Designing a helical minibinder for a DUF1871 protein

The target is a DUF1871 domain-containing protein from Bacillota, possibly a single domain of it. Its site spans loops and helices and mixes exposed hydrophobic side chains with several acidic ones.

Target sequence: MNKIHVSQIINEWDPIALLSHAPTDEYEIEIKLIIDSLEKSRTTDELANNIYEIFSKRFGTDVFTKQYQECIEVAKKILRI

Starting binder, 76 residues: SPEMLEIRKLVKYAENDLELFQLNPSRKKETLEFLKKDSKILEEGKEKNKDSPELVKSYNDALQLYYNIMEEVKSN

All structures and changes in binding described here are computed, and none has been checked by experiment. Each step alters the working design, meaning the best one so far.

1. What do R8Q and Y13W do? In the binder's first helix, Arg8 forms a salt bridge with target Asp62. Binder Tyr13 rests on target Ile16, Leu18 and His21 and hydrogen-bonds to the backbone of Ile16 and Ala17. Prediction: The pair is harmful and is dropped. No reliable bound arrangement emerges, perhaps because glutamine lacks the charge and tryptophan lacks the hydroxyl.

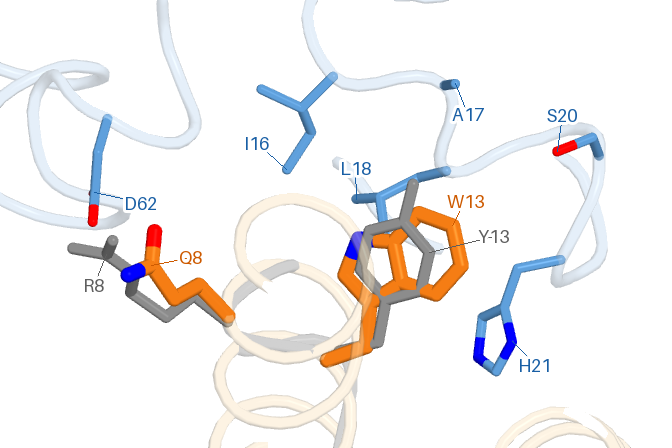
Y13W and R8Q are overlaid on the earlier pose near target Ile16, His21 and Asp62, with old side chains gray, new ones orange and target residues blue. In every panel, a dashed line is a polar contact in that particular model; some don't hold up in repeat predictions, and the text doesn't count them.

2. What if Y13W comes with K9R, where the first helix's Lys9 touches target Val63? Prediction: This is also deleterious and is discarded, with the binder's placement uncertain. Suspicion falls on the bulky tryptophan common to both steps, although it is never tested alone.

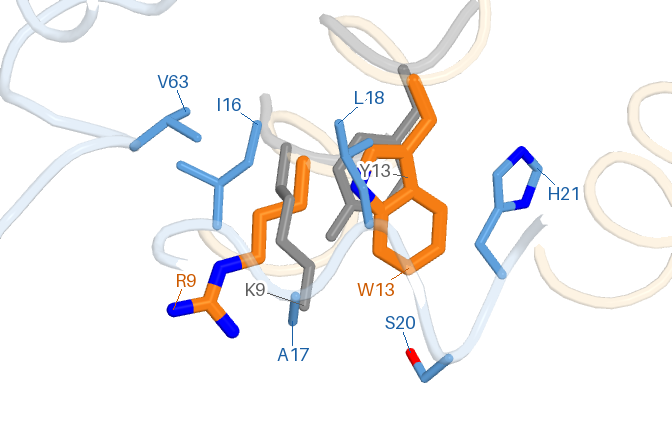
Y13W and K9R are shown with target Ile16, Leu18, His21 and Val63.

3. How do L20R and R27M fare? Binder Leu20, in the first helix, lies against target Glu26 and Ile29, while Arg27 in the following loop pairs with that glutamate. Prediction: They are harmful and are not kept. The new contacts cannot be trusted, but losing a hydrophobic contact or a salt bridge could account for the result.

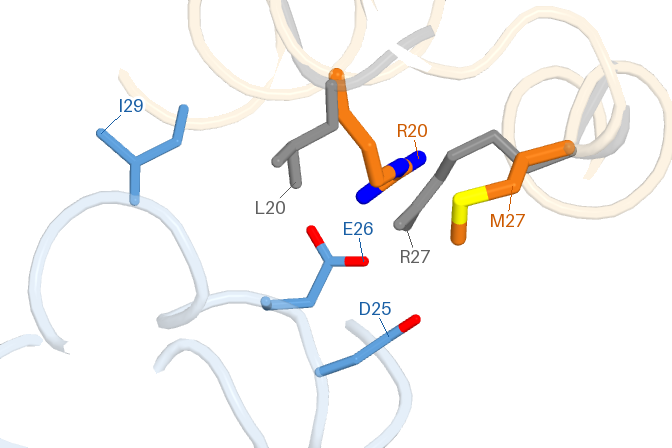
L20R and R27M are overlaid on the earlier pose beside target Asp25, Glu26 and Ile29.

4. What follows from D17S, N24D and E30Q? Binder Asp17, in the first helix, hydrogen-bonds to target His21 but sits near the similarly charged target Glu26. The binder's loop Asn24 and second-helix Glu30 make no lasting contact. Prediction: The set is beneficial and becomes the working design. Ser17 only grazes target Glu26 and Gln30 meets target Pro23, though binder Tyr13 loses its bond to target Ala17. Less negative charge facing an acidic surface probably outweighs the lost hydrogen bonds.

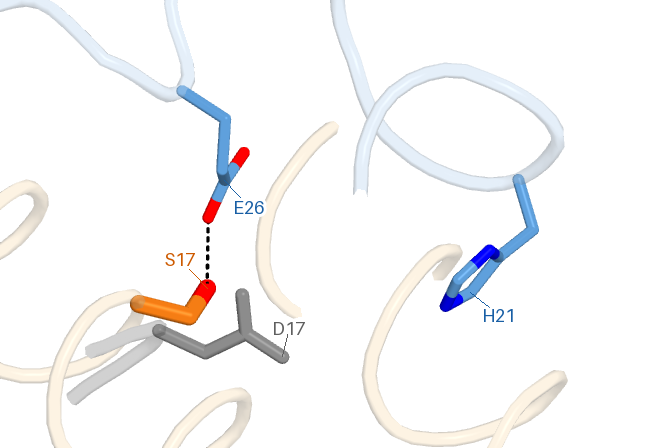
D17S is shown with target His21 and Glu26.

5. What about Y13M, S17R and E19F in the first helix? Binder Tyr13 sits on the target's Ile16 loop, Ser17 is near target Glu26, and Glu19 touches target Ile29 and pairs with target Arg58. Prediction: The combination is strongly deleterious and is rejected. It yields no dependable complex, plausibly because methionine supplies neither tyrosine's ring nor its hydroxyl, though the other substitutions may contribute.

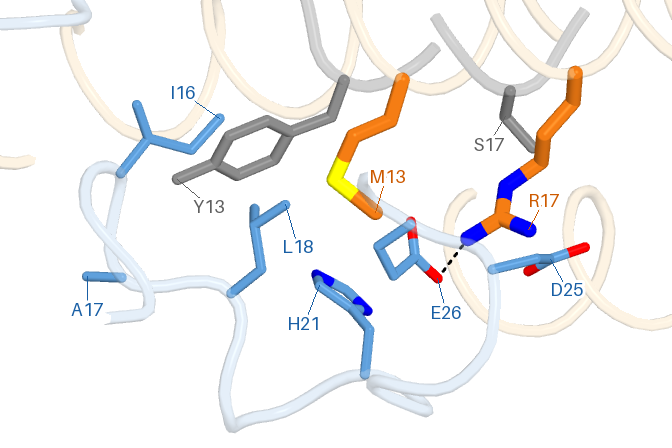
Y13M and S17R appear with target Ile16, Leu18, His21 and Glu26.

6. How does the binder respond to L20Q and D38N? Its Leu20 covers target Glu26 and Ile29, and its second-helix Asp38 hydrogen-bonds to target His21. Prediction: The effect is harmful, so both original residues stay. The binding geometry is unresolved. Glutamine may be too polar for target Ile29, and asparagine may be a poorer partner for the histidine.

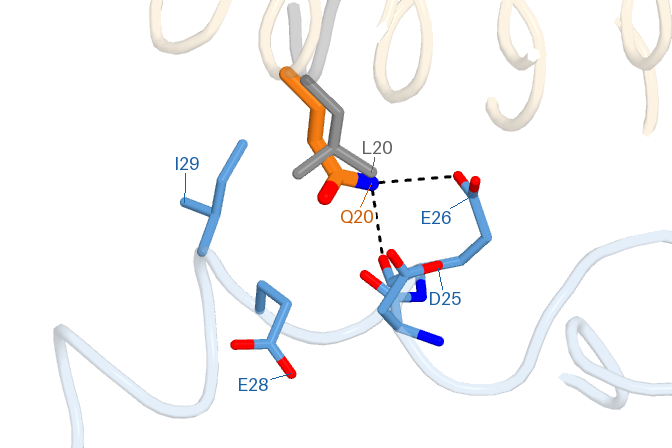
L20Q is shown beside target Asp25, Glu26, Glu28 and Ile29.

7. What happens with K12Y and S17R? In the first helix, Lys12 lies along target Phe59 and Ser17 brushes target Glu26. Prediction: This pair is deleterious and is set aside. No convincing fit is found, and the larger side chains may crowd the interface even though arginine's charge complements the glutamate.

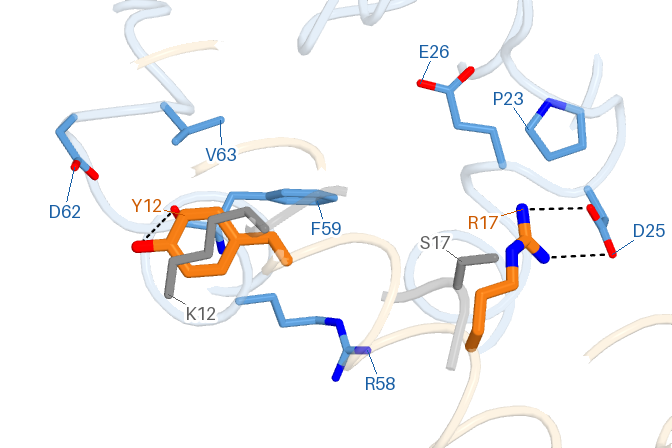
K12Y and S17R appear with target Asp25, Glu26, Phe59 and Val63.

8. What do L5S and R27I bring? Binder Leu5, early in the first helix, touches target Asp62, and binder Arg27 now forms salt bridges with target Asp25 and Glu26. Prediction: They are very harmful and go no further. The binder cannot be placed reliably. Isoleucine's inability to pair with those acids is a likely cause, echoing step 3.

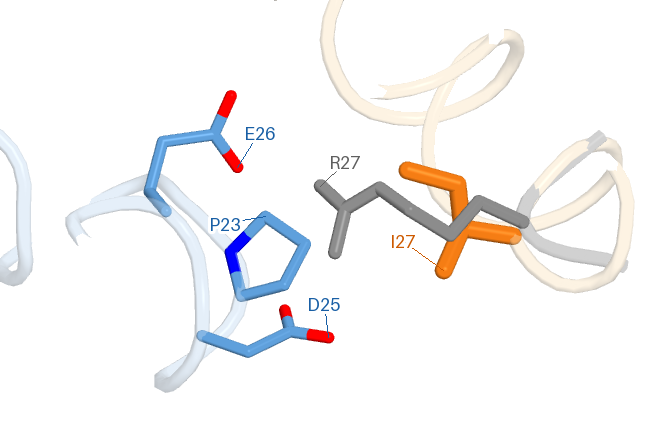
R27I is overlaid on the earlier pose near target Pro23, Asp25 and Glu26.

9. What is the effect of E19Q and F34G? Binder Glu19 contacts target Ile29 and Arg58, while Phe34 in the second helix covers target His21, Ala22 and Pro23. Prediction: The change is roughly neutral, and the working design stands. Gln19 still touches target Ile29 and hydrogen-bonds to Arg58, whereas Gly34 makes no stable contact. This suggests that neither the salt bridge nor the aromatic ring is essential, unless opposing effects cancel.

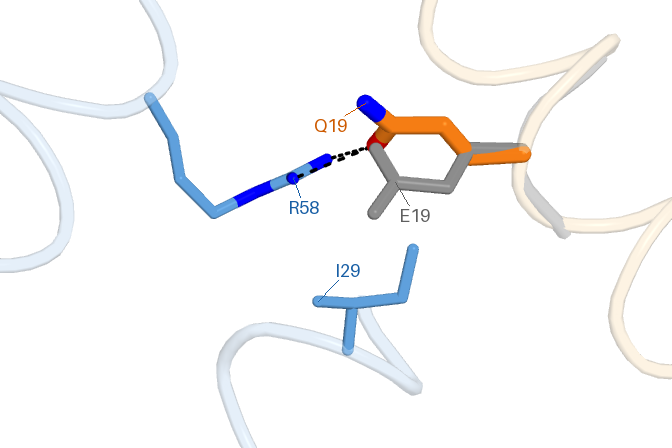
E19Q is shown with target Ile29 and Arg58.

10. How do Y13R, N16Y and K37Q turn out? Binder Tyr13 and second-helix Lys37 both touch target His21. Asn16, in the first helix, touches target Phe59 and hydrogen-bonds to target Arg58 and the Glu26 backbone. Prediction: Together they are highly deleterious and are abandoned. With no trustworthy complex to inspect, losing the ring at binder position 13 and overfilling position 16 are both possible explanations.

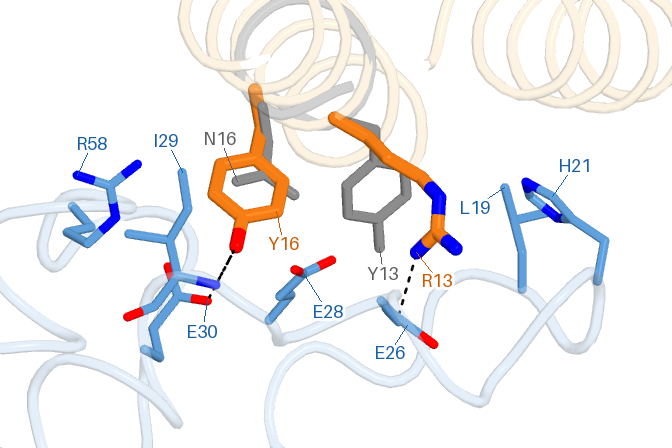
N16Y and Y13R appear with target His21, Glu26, Ile29 and Arg58.

11. What if K9R is paired with Q22H? In the first helix, Lys9 touches target Val63 and Gln22 has no persistent partner on the target. Prediction: The pair is helpful and is carried forward. Arg9 keeps the Val63 contact, which binder Lys12 now shares. Binder Tyr13 regains its bond to target Ala17, and binder Gln30 bonds to target Asp25. The helix may be seated better, and the result points further toward tryptophan as the problem in step 2.

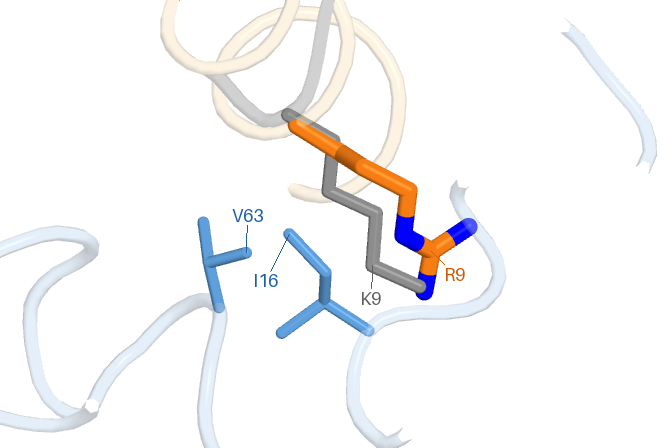
K9R is shown with target Ile16 and Val63.

12. What comes of R8E, N60D and M70I? Binder Arg8 pairs with target Asp62, while Asn60 and Met70 in the third helix make no regular target contact. Prediction: The set is severely harmful and is dropped. The docking is uncertain, but reversing the charge at position 8 probably turns attraction into repulsion.

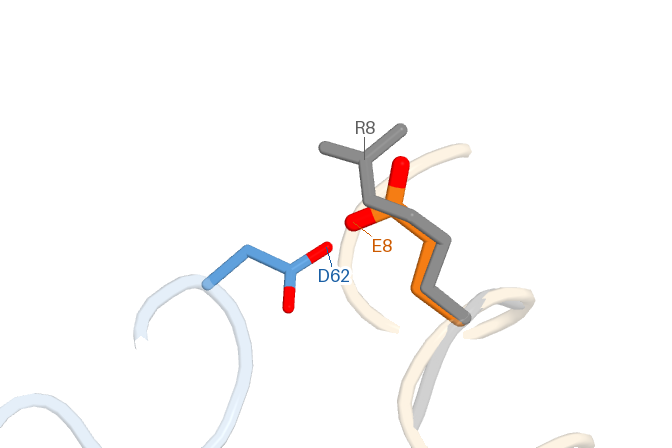
R8E is overlaid on the earlier pose beside target Asp62.

13. How do P2K and N16H affect the design? Binder Pro2, at the start of the first helix, has no stable contact, while Asn16 engages target Glu26, Arg58 and Phe59. Prediction: They are deleterious and are not adopted. His16 keeps the Glu26 backbone bond and lies against Glu26 and Phe59, but does not bond to Arg58. Binder Gln30 also loses its bond to target Asp25, and binder Asp38 its packing against target His21. Either these losses or the replaced proline could be responsible.

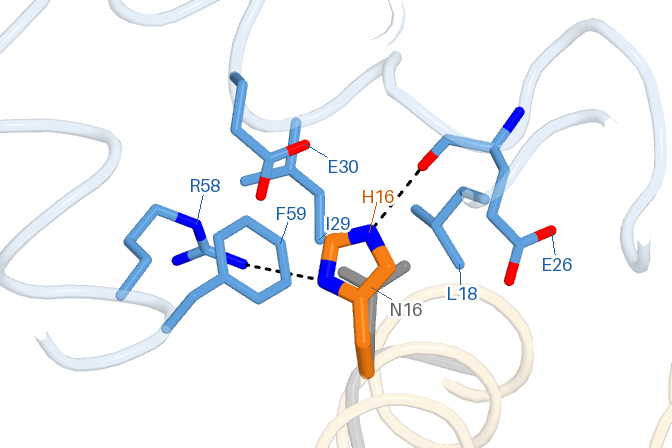
N16H appears with target Glu26, Ile29, Arg58 and Phe59.

14. What about E19K and L20M? Binder Glu19 pairs with target Arg58, Leu20 touches target Glu26, and both rest on target Ile29. Prediction: These substitutions are beneficial and enter the working design. Both new side chains preserve the packing, while binder Arg9 reaches target Ile16 and bonds to the Val63 backbone. Flexible methionine may fit this patch well while staying hydrophobic, unlike the earlier arginine and glutamine. Lys19, however, puts a positive charge near target Arg58, so the contacts explain the gain only partly.

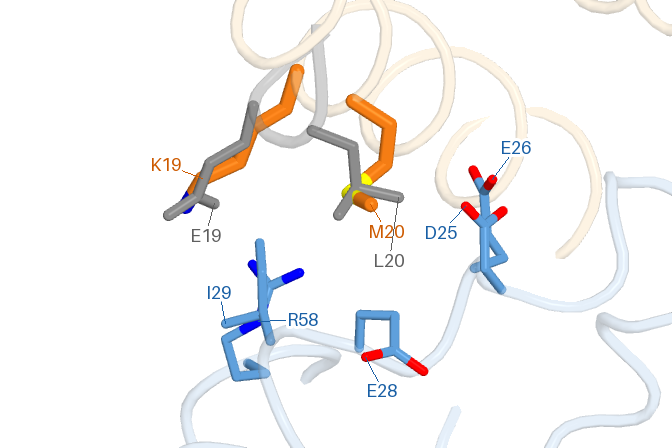
L20M and E19K are shown with target Glu26, Ile29 and Arg58.

15. What does N16H do alongside M70I? Binder Asn16 now hydrogen-bonds to target Glu26 and Arg58, and binder Met70 remains off the interface. Prediction: The pair is helpful, and both are retained. His16 bonds to the target's Glu26 backbone and lies against Glu26 and Phe59. Ile70 makes no lasting contact, and binder Arg9 loses its recent additions. The ring may improve packing, but given step 13, any benefit could depend on its new neighbors or come from Ile70.

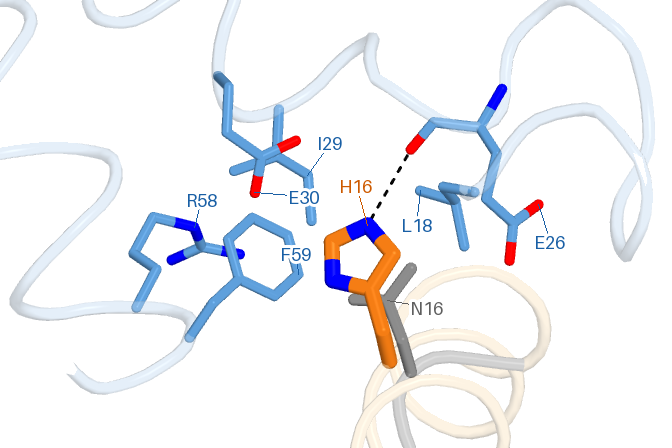
N16H is shown among target Leu18, Glu26, Arg58 and Phe59.

16. How do R9N, K12W and H16L perform? Binder Arg9 and Lys12 touch target Val63, Lys12 and His16 touch target Phe59, and His16 bonds to the target backbone. Prediction: The trio is strongly harmful and is discarded. No credible complex forms in the model. Leucine's side chain cannot make the hydrogen bond, and tryptophan may be too large.

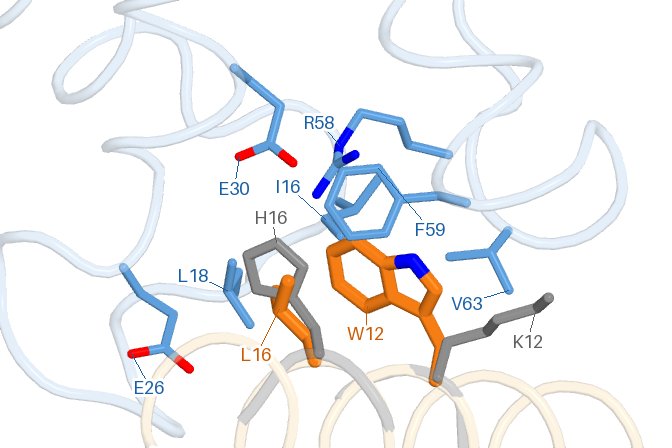
H16L and K12W are overlaid on the earlier pose near target Glu26, Phe59 and Val63.

17. What results from S17T and I41V? Binder Ser17 lightly touches target Glu26, as second-helix Ile41 does target His21. Prediction: Though conservative, the pair is very deleterious and is rejected. Thr17 gains a hydrogen bond to target Glu26, and Val41 loses steady contact. These changes do not explain so large a penalty, which might instead reflect disturbed packing within the binder.

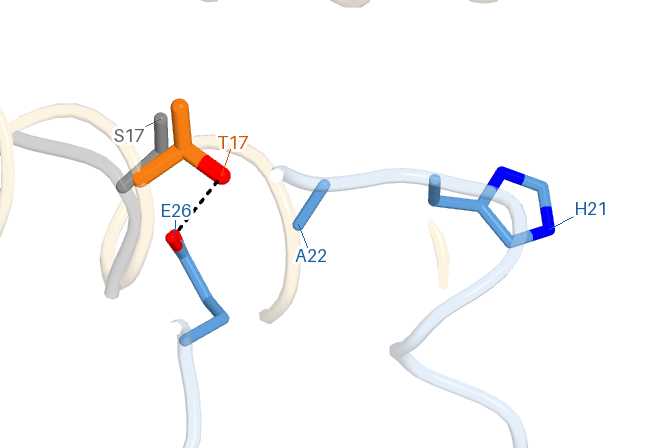
S17T appears with target His21, Ala22 and Glu26.

18. What do K12V and R27L do? Binder Lys12 spans target Phe59 and Val63, and binder Arg27 pairs with target Asp25 and Glu26. Prediction: They are highly harmful, leaving the working design unchanged. The binder's position is doubtful. Leucine cannot form salt bridges, and valine may be too short to replace lysine.

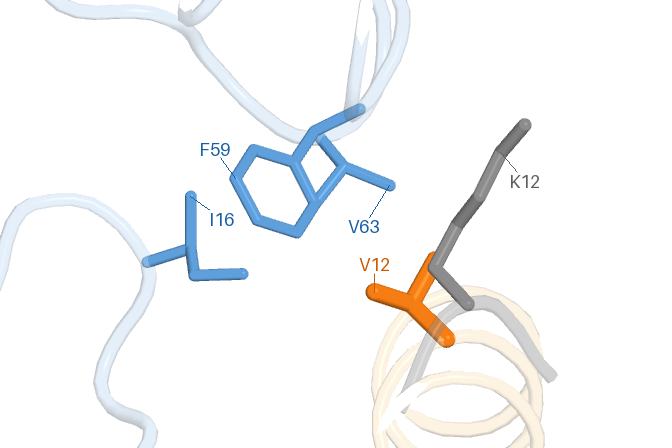
K12V is shown with target Ile16, Phe59 and Val63.

19. How do L10V and K12L fare? In the first helix, Leu10 skims target His21 and Lys12 lies across target Phe59 and Val63. Prediction: The outcome is strongly deleterious, and neither is kept. Leu12 retains lysine's partners, Val10 loses its faint contact, and binder Ser17 gains a bond to target Glu26. The contacts offer little explanation. Valine may weaken the helix, or lysine's charge may matter near this acidic target.

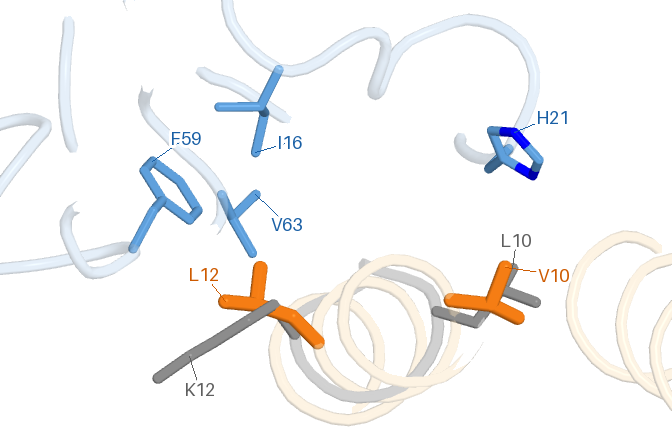
K12L and L10V appear with target Ile16, His21, Phe59 and Val63.

The best design comes from step 15 and is predicted to be far better than the start. It carries K9R, N16H, D17S, E19K, L20M, Q22H, N24D, E30Q and M70I, and its interface is modelled with confidence.

Final sequence: SPEMLEIRRLVKYAEHSLKMFHLDPSRKKQTLEFLKKDSKILEEGKEKNKDSPELVKSYNDALQLYYNIIEEVKSN

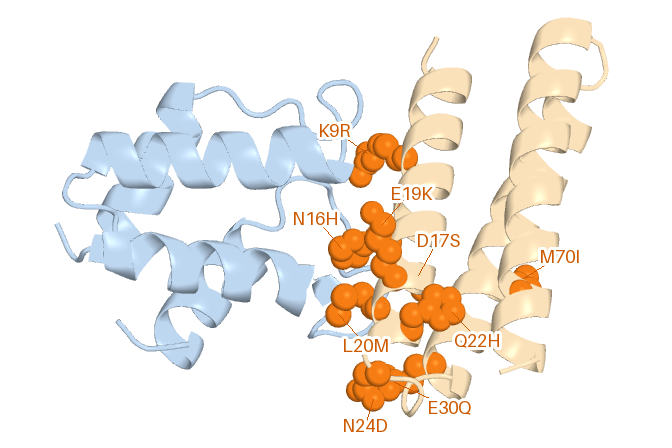
The whole final complex is shown with the target pale blue, the binder pale orange and side chains that differ from the start as orange spheres.

The predictions favor a binder whose first helix carries most of the interface, although substitutions always came in groups and individual roles are inferred. On that helix, they favor Tyr13 for packing and backbone hydrogen bonds at the target's Ile16 loop. Long, positive side chains suit binder positions 8, 9 and 12, facing target Asp62, Val63 and Phe59. Binder position 16 suits a modestly sized hydrogen-bonding residue, asparagine or histidine depending on context, and position 17 a small, uncharged serine. Hydrophobic Met20 and Leu23 cover target Ile29, while binder position 19 tolerates either charge.

Beyond that helix, the predictions favor binder Arg27 against target Asp25 and Glu26. Binder Gln30, Phe34 and Asp38 meet the target loop from His21 to Pro23, though the phenylalanine appears dispensable. The changes to avoid are replacing the binder's Tyr13, removing positive charge at positions 8, 12 or 27, enlarging position 17, and making position 20 polar.